User: The target is molybdenum cofactor biosynthesis protein MoaE: MLVRIQEEPIDYNDLIEKMRNESVGAIVSFLGTVRNTSADIRVSGLEYSSYSEMALRMMGEIAGEAVKRFGITDYAIVHRIGRLGLKEDSVAVCVASPHRREGFRACEFIIDSIKEKVPIWKKDIAENGEEKWRN

The starting design is a 93-residue minibinder: MPFHLHVKSGDDELYIAVKNGKVLLYLENPNEEPKYISSDPVKISPPENKKELREAAKEVKEVLKKAKKKYPKKAKIIEKAIKKVEELIKELE

Computed backbone of the complex, before any changes:
Amino acid sequence: MLVRIQEEPIDYNDLIEKMRNESVGAIVSFLGTVRNTSADIRVSGLEYSSYSEMALRMMGEIAGEAVKRFGITDYAIVHRIGRLGLKEDSVAVCVASPHRREGFRACEFIIDSIKEKVPIWKKDIAENGEEKWRN
Amino acid sequence: MPFHLHVKSGDDELYIAVKNGKVLLYLENPNEEPKYISSDPVKISPPENKKELREAAKEVKEVLKKAKKKYPKKAKIIEKAIKKVEELIKELE
Repeated sequence: MLVRIQEEPIDYNDLIEKMRNESVGAIVSFLGTVRNTSADIRVSGLEYSSYSEMALRMMGEIAGEAVKRFGITDYAIVHRIGRLGLKEDSVAVCVASPHRREGFRACEFIIDSIKEKVPIWKKDIAENGEEKWRN
Repeated sequence: MPFHLHVKSGDDELYIAVKNGKVLLYLENPNEEPKYISSDPVKISPPENKKELREAAKEVKEVLKKAKKKYPKKAKIIEKAIKKVEELIKELE
């Protein structure tokens, strides 16, 4: 069970491999990747900033709620901060469960809750170099 | 610059952030379960300048006043947060 904020790239395959065990019948994951558009403007990248103390606590609470609601057996949540280029992974949410239904539900609940409640902010870096915080 | 603030009063800690047009409060004490409080949506953009930051701080102040009434046992730490926000509003005039 892991909740982390980091500047370095996410080792997605390592997260998946660490969730394998004999009681796990599904591993469900989400990768957030940087697109070339944000709010109808073209961007060359994004910058993520975090109020990390609050963000880590909130992500822990969200993951704990997912365990209670859906009965998943393991989770990993890793969010990047700093400047990211196009196609880079900004966030990984991975869940392990006995069966697929609780895995899909928990993964969606976790990522939706992070985007709503967790103080991690996205700044667009427009192709012309202008920068604007989005949320 | 995204708005956030942290205050301590005794064993209470209060974390404050503005995201997605909402004021988020996370109240922590080692002897209690954490309390997460989210405001109703408010019309505040992520602040890009001093004026917008001042407007965000005013919205945070109003949310803190409502929280103080709702959680009177936490009034001391919430009032400390209100005072810090008031100082910020004055600095941004």

How does it sit?

Model: All structures and effects on binding here come from computation rather than experiment. The binder lays a sheet against the target. Its Y15 and Y26 rest on the helix carrying target M54 and R57, while its V18, K19 and N20 hydrogen-bond around target K115 to W121. The starting design is our first reference, and only a mutant that beats the reference replaces it.

User: What would you expect P2I with Y15L to do to binding?

Model: Probably weaken it. In its loop, I2 still touches target W121 and W133. On strand 2, Y15 packs and hydrogen-bonds against target R57, and the shorter leucine does neither. That may be the cost, although binder E13 picks up a salt bridge to R57.

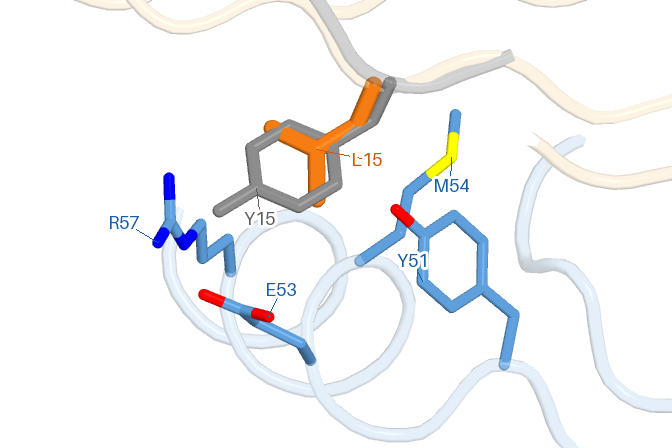
Y15L beside target Y51, E53, M54 and R57, with the old side chain gray, the new orange and the target blue. Each close-up shows one of several predicted models, with close polar atoms joined by dashes; a bond that most other predictions lack is treated as absent in the text.

User: Does V18S with K19T improve or worsen binding?

Model: It worsens predicted binding. S18 keeps strand 2's backbone bond to target W121. But K19's long amine-tipped chain bonds to the backbone of target K115, V118 and I120, whereas threonine merely rests on P119, a likely source of the loss.

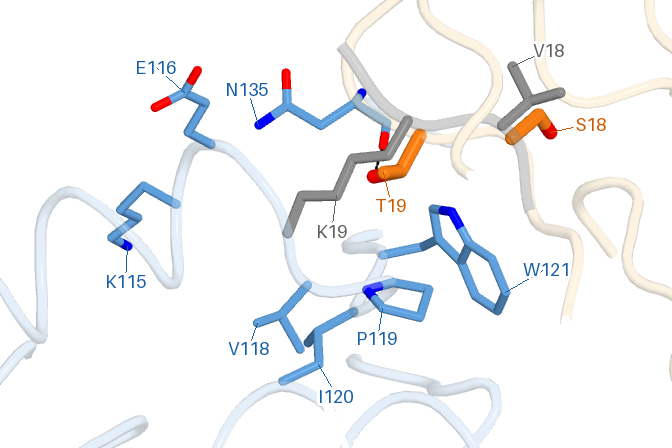
K19T and V18S near target K115, V118, P119, I120 and W121.

User: Would a mutant with A17E and Y36F lose grip?

Model: No, its predicted grip stays about the same. On strand 4, F36 keeps tyrosine's packing on target M58 and K117. On strand 2, E17 keeps target P119 but loses M54 and W121. Binder Y15 also leaves target R57, though new contacts from binder H6 to target Y51 and M54 may compensate.

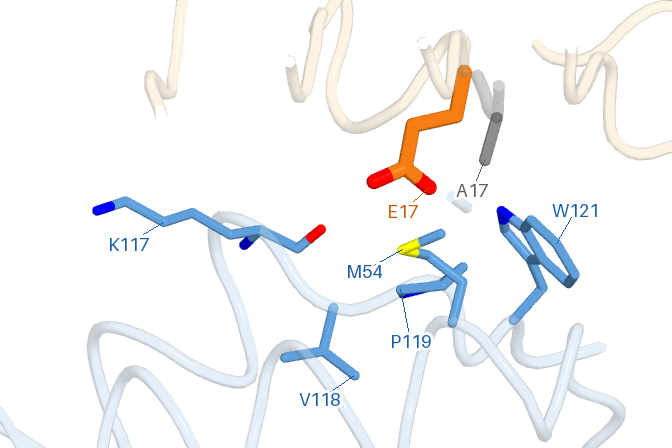
A17E near target M54, P119 and W121.

User: What should F3M with Y26F do to binding strength?

Model: Probably little. Either residue at position 3 only grazes target W121. On strand 3, phenylalanine covers target R57, M58 and E61 as tyrosine does, suggesting that the ring matters more than its hydroxyl.

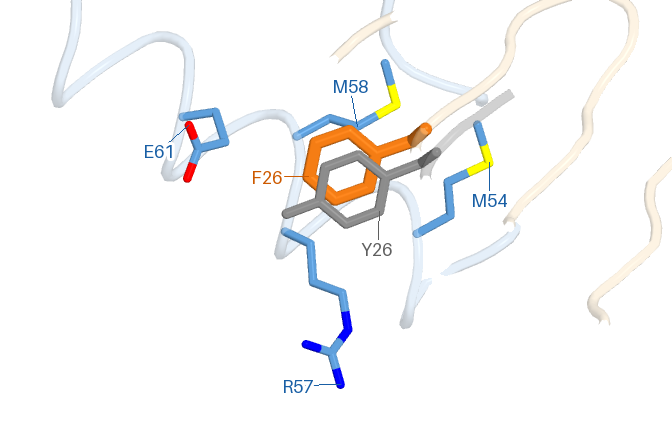
Y26F against target R57, M58 and E61.

User: Do H4Y and Y15W improve binding or worsen it?

Model: Neither; the prediction looks neutral. Y4, on strand 1, keeps target Y51 and adds W121. W15 loses the hydrogen bond to target R57 but preserves tyrosine's packing, so another large aromatic seems acceptable.

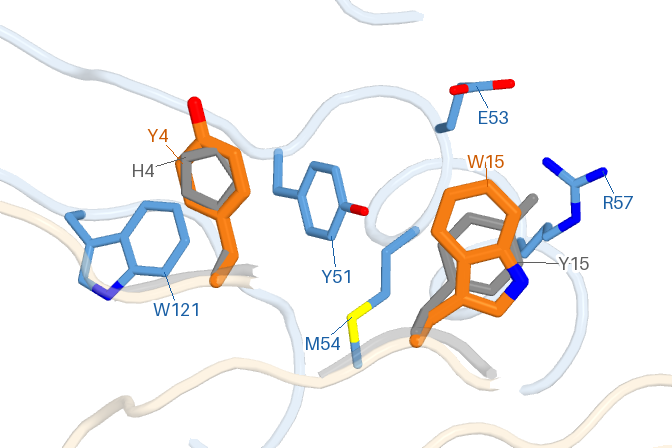
Y15W and H4Y near target Y51, E53, M54, R57 and W121.

User: Would H4K with E93Q loosen the grip?

Model: No, it is predicted to tighten. K4 lies on target Y51 as histidine does, and position 93 makes no lasting contact either way. Binder K19 trades packing on target V118 for a bond to I114's backbone. The contacts don't clearly explain the gain. This mutant becomes the reference.

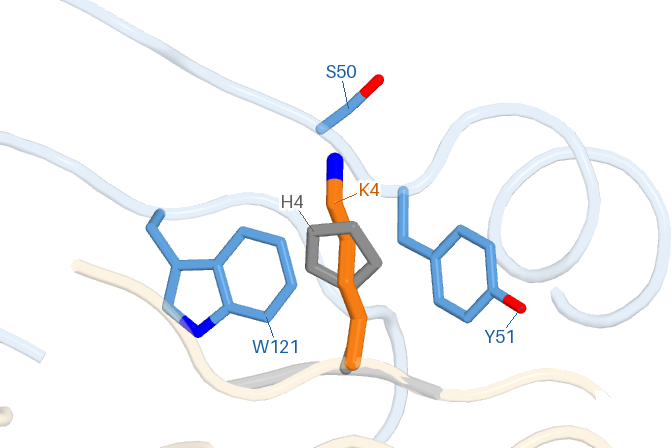
H4K beside target S50, Y51 and W121.

User: What do you expect from P2L with L24V?

Model: Probably weaker binding. L2 keeps proline's partners, target W121 and W133. On strand 3, the shorter V24 leaves target K117 for M54 and M58, and binder K19 loses its backbone bonds to target I114, K115 and V118. Leucine 24 may help hold that region in place.

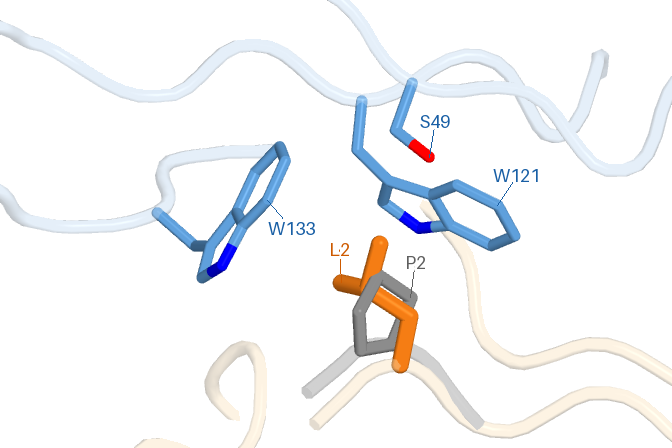
P2L near target W121 and W133.

User: Do S38V and A56L help or hurt?

Model: They help, in the prediction. V38, on strand 4, brushes target K117, where serine has no steady contact; position 56, in the binder's helix, stays off the interface. Binder Y26 gains a hydrogen bond to target E61, and binder E48 exchanges target W133 for a salt bridge with K132. The benefit may be indirect, and both mutations enter the reference.

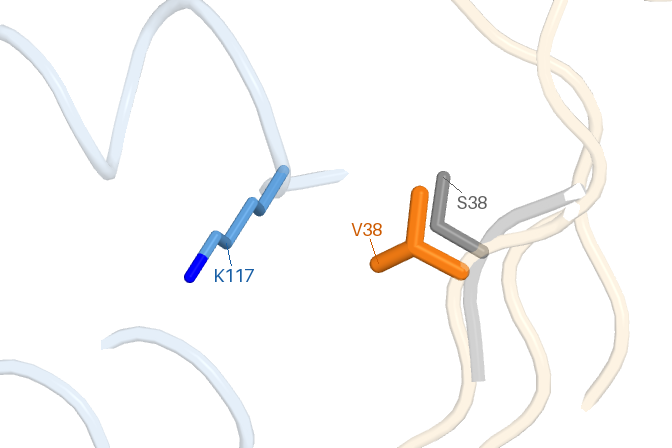
S38V beside target K117.

User: Would the P2L and Y26I mutant lose grip?

Model: Yes, its predicted grip loosens greatly, and no reliable pose emerges. Y26 spreads over target M54, R57, M58 and E61, which branched isoleucine probably cannot match. P2L also appears in the earlier, milder loss, so its share is uncertain.

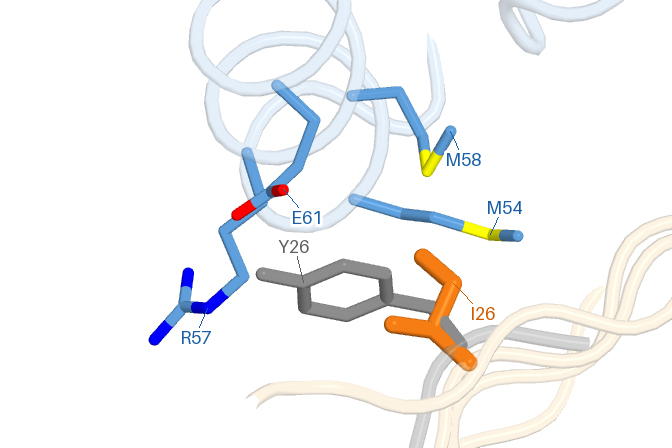
Y26I laid onto the reference's pose, with target M54, R57, M58 and E61.

User: How would L5G with Y15S affect binding?

Model: It would probably weaken. G5 loses strand 1's backbone bond to target Y51, perhaps through glycine's flexibility. Little S15 hydrogen-bonds to that Y51 and touches M54, but gives up tyrosine's hold on E53 and R57. Either change could be responsible.

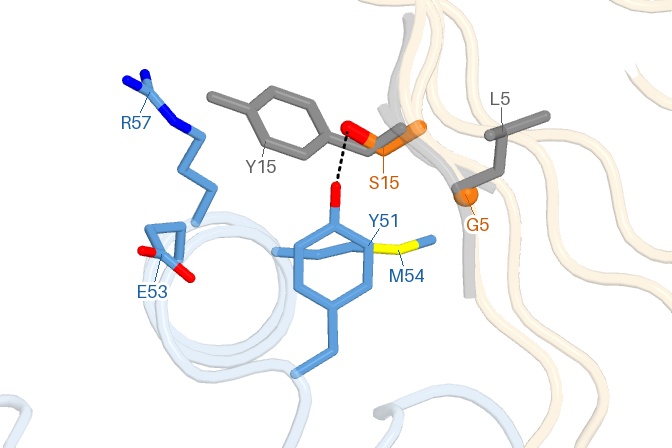
Y15S and L5G near target Y51, E53, M54 and R57.

User: Does L24W with Y26D improve or worsen binding?

Model: It worsens predicted binding sharply, leaving the binder's placement uncertain. Tryptophan may crowd the spot where L24 meets target K117, while aspartate removes Y26's ring and could put negative charge near target E61.

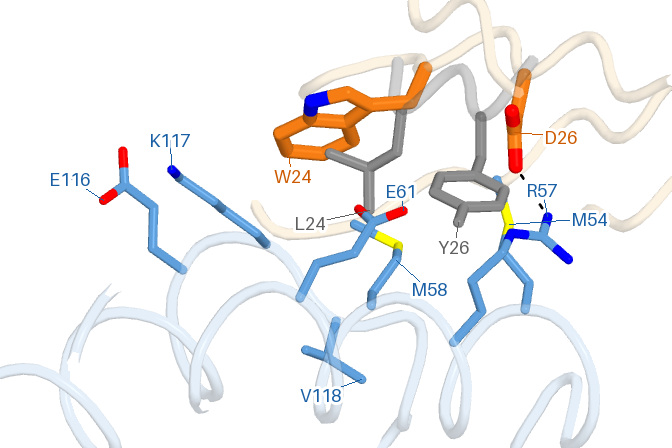
Y26D and L24W near target R57, M58, E61 and K117.

User: If L5S and H6K were made, would the grip slip?

Model: No, it is expected to tighten. S5 keeps the backbone bond to target Y51, which needs no leucine side chain. H6 only skims that tyrosine, whereas K6 forms a salt bridge with target E53, plausibly the source of the gain. The reference takes both mutations.

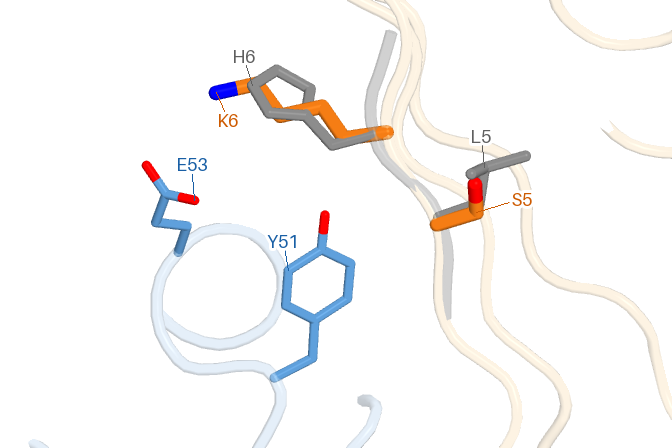
H6K and L5S beside target Y51 and E53.

User: What would A17V with Y36D do?

Model: Probably weaken binding a great deal. V17 keeps alanine's contacts and adds target Y51. D36 forms a salt bridge with target K117 but loses tyrosine's packing on M58 and K117, and binder S5 loses its bond to target Y51. Since the mutant with F36 holds up, the missing ring is a suspect, though valine's branching could contribute.

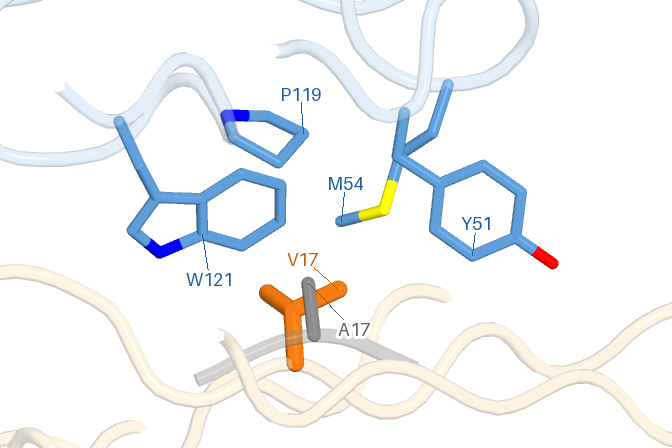
A17V among target Y51, M54, P119 and W121.

User: Can you tell me whether L24K with L25R improves or worsens binding?

Model: It worsens it greatly, as modelled. K24 replaces leucine's packing on target K117 and P119 with a bond to E116's backbone, and R25 loses a faint contact with target M54. Binder K19 again sheds backbone bonds, as with V24, suggesting that leucine's shape supports that network.

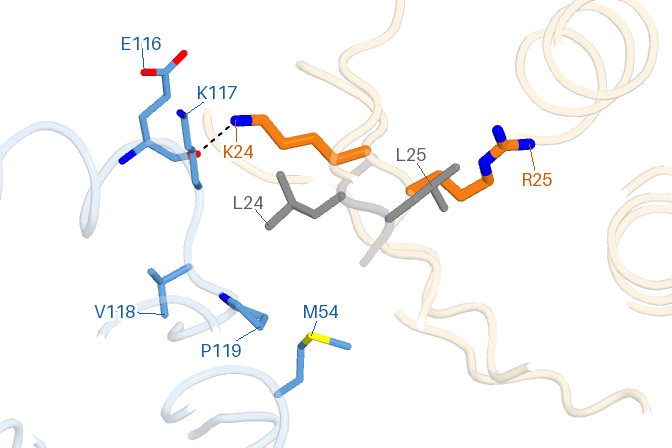
L24K and L25R near target M54, E116, K117 and P119.

User: Would Y26H with E48I cost any grip?

Model: Yes, the predicted grip loosens. The smaller H26 ring keeps target M58 and the bond to E61 but loses R57. In a binder loop, uncharged I48 cannot keep glutamate's salt bridge with target K132. Both losses may count.

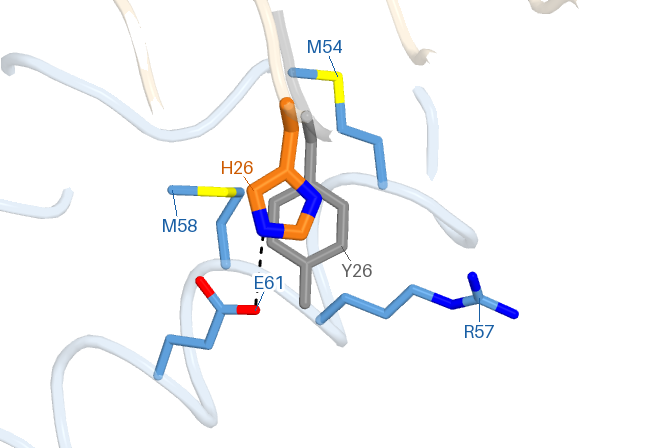
Y26H against target R57, M58 and E61.

User: What would you expect of S5D with K6E?

Model: Probably weaker binding. D5 retains the backbone bond to target Y51. E6 also bonds to Y51, but replaces lysine's attraction to target E53 with a like charge, supporting the idea that position 6 should be positive.

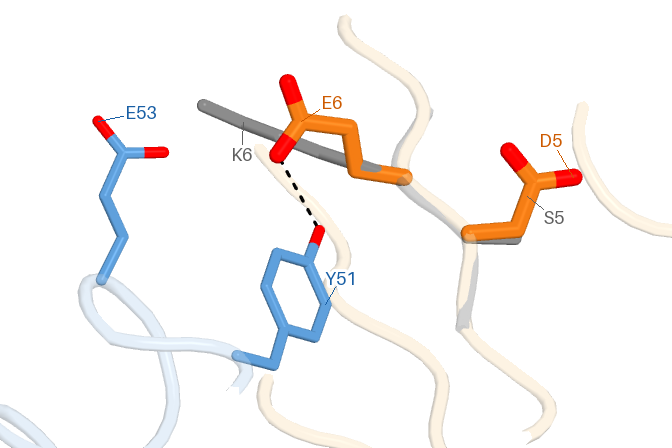
K6E and S5D beside target Y51 and E53.

User: Which design is best overall, and what does this target want?

Model: The best carries H4K, L5S, H6K, S38V, A56L and E93Q: MPFKSKVKSGDDELYIAVKNGKVLLYLENPNEEPKYIVSDPVKISPPENKKELRELAKEVKEVLKKAKKKYPKKAKIIEKAIKKVEELIKELQ

It is predicted to bind far better than the start, with a confidently modelled interface.

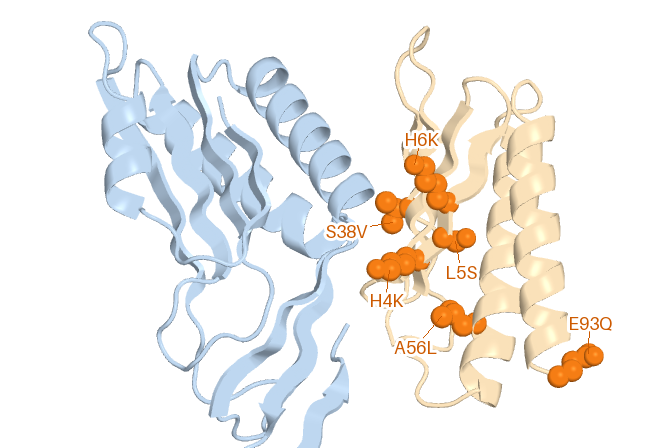
The whole final complex, target pale blue and binder pale orange, with side chains that differ from the start as orange spheres.

Because mutations come in pairs, individual roles are inferred. The predictions favor large aromatics at binder positions 15, 26 and 36, covering target Y51, M54, R57, M58 and K117. They favor lysine at 19 to reach the target backbone from I114 to I120, with leucine at 24 packing on target K117 and P119. Binder positions 5 and 18 contribute backbone bonds to target Y51 and W121. Around the rim, the predictions prefer complementary charges: binder K6 facing target E53 and, less certainly, binder E48 facing target K132.

They disfavor replacing those rings with small, aliphatic or acidic side chains, shortening K19, exchanging L24 for valine, tryptophan or lysine, and placing an acid opposite target E53.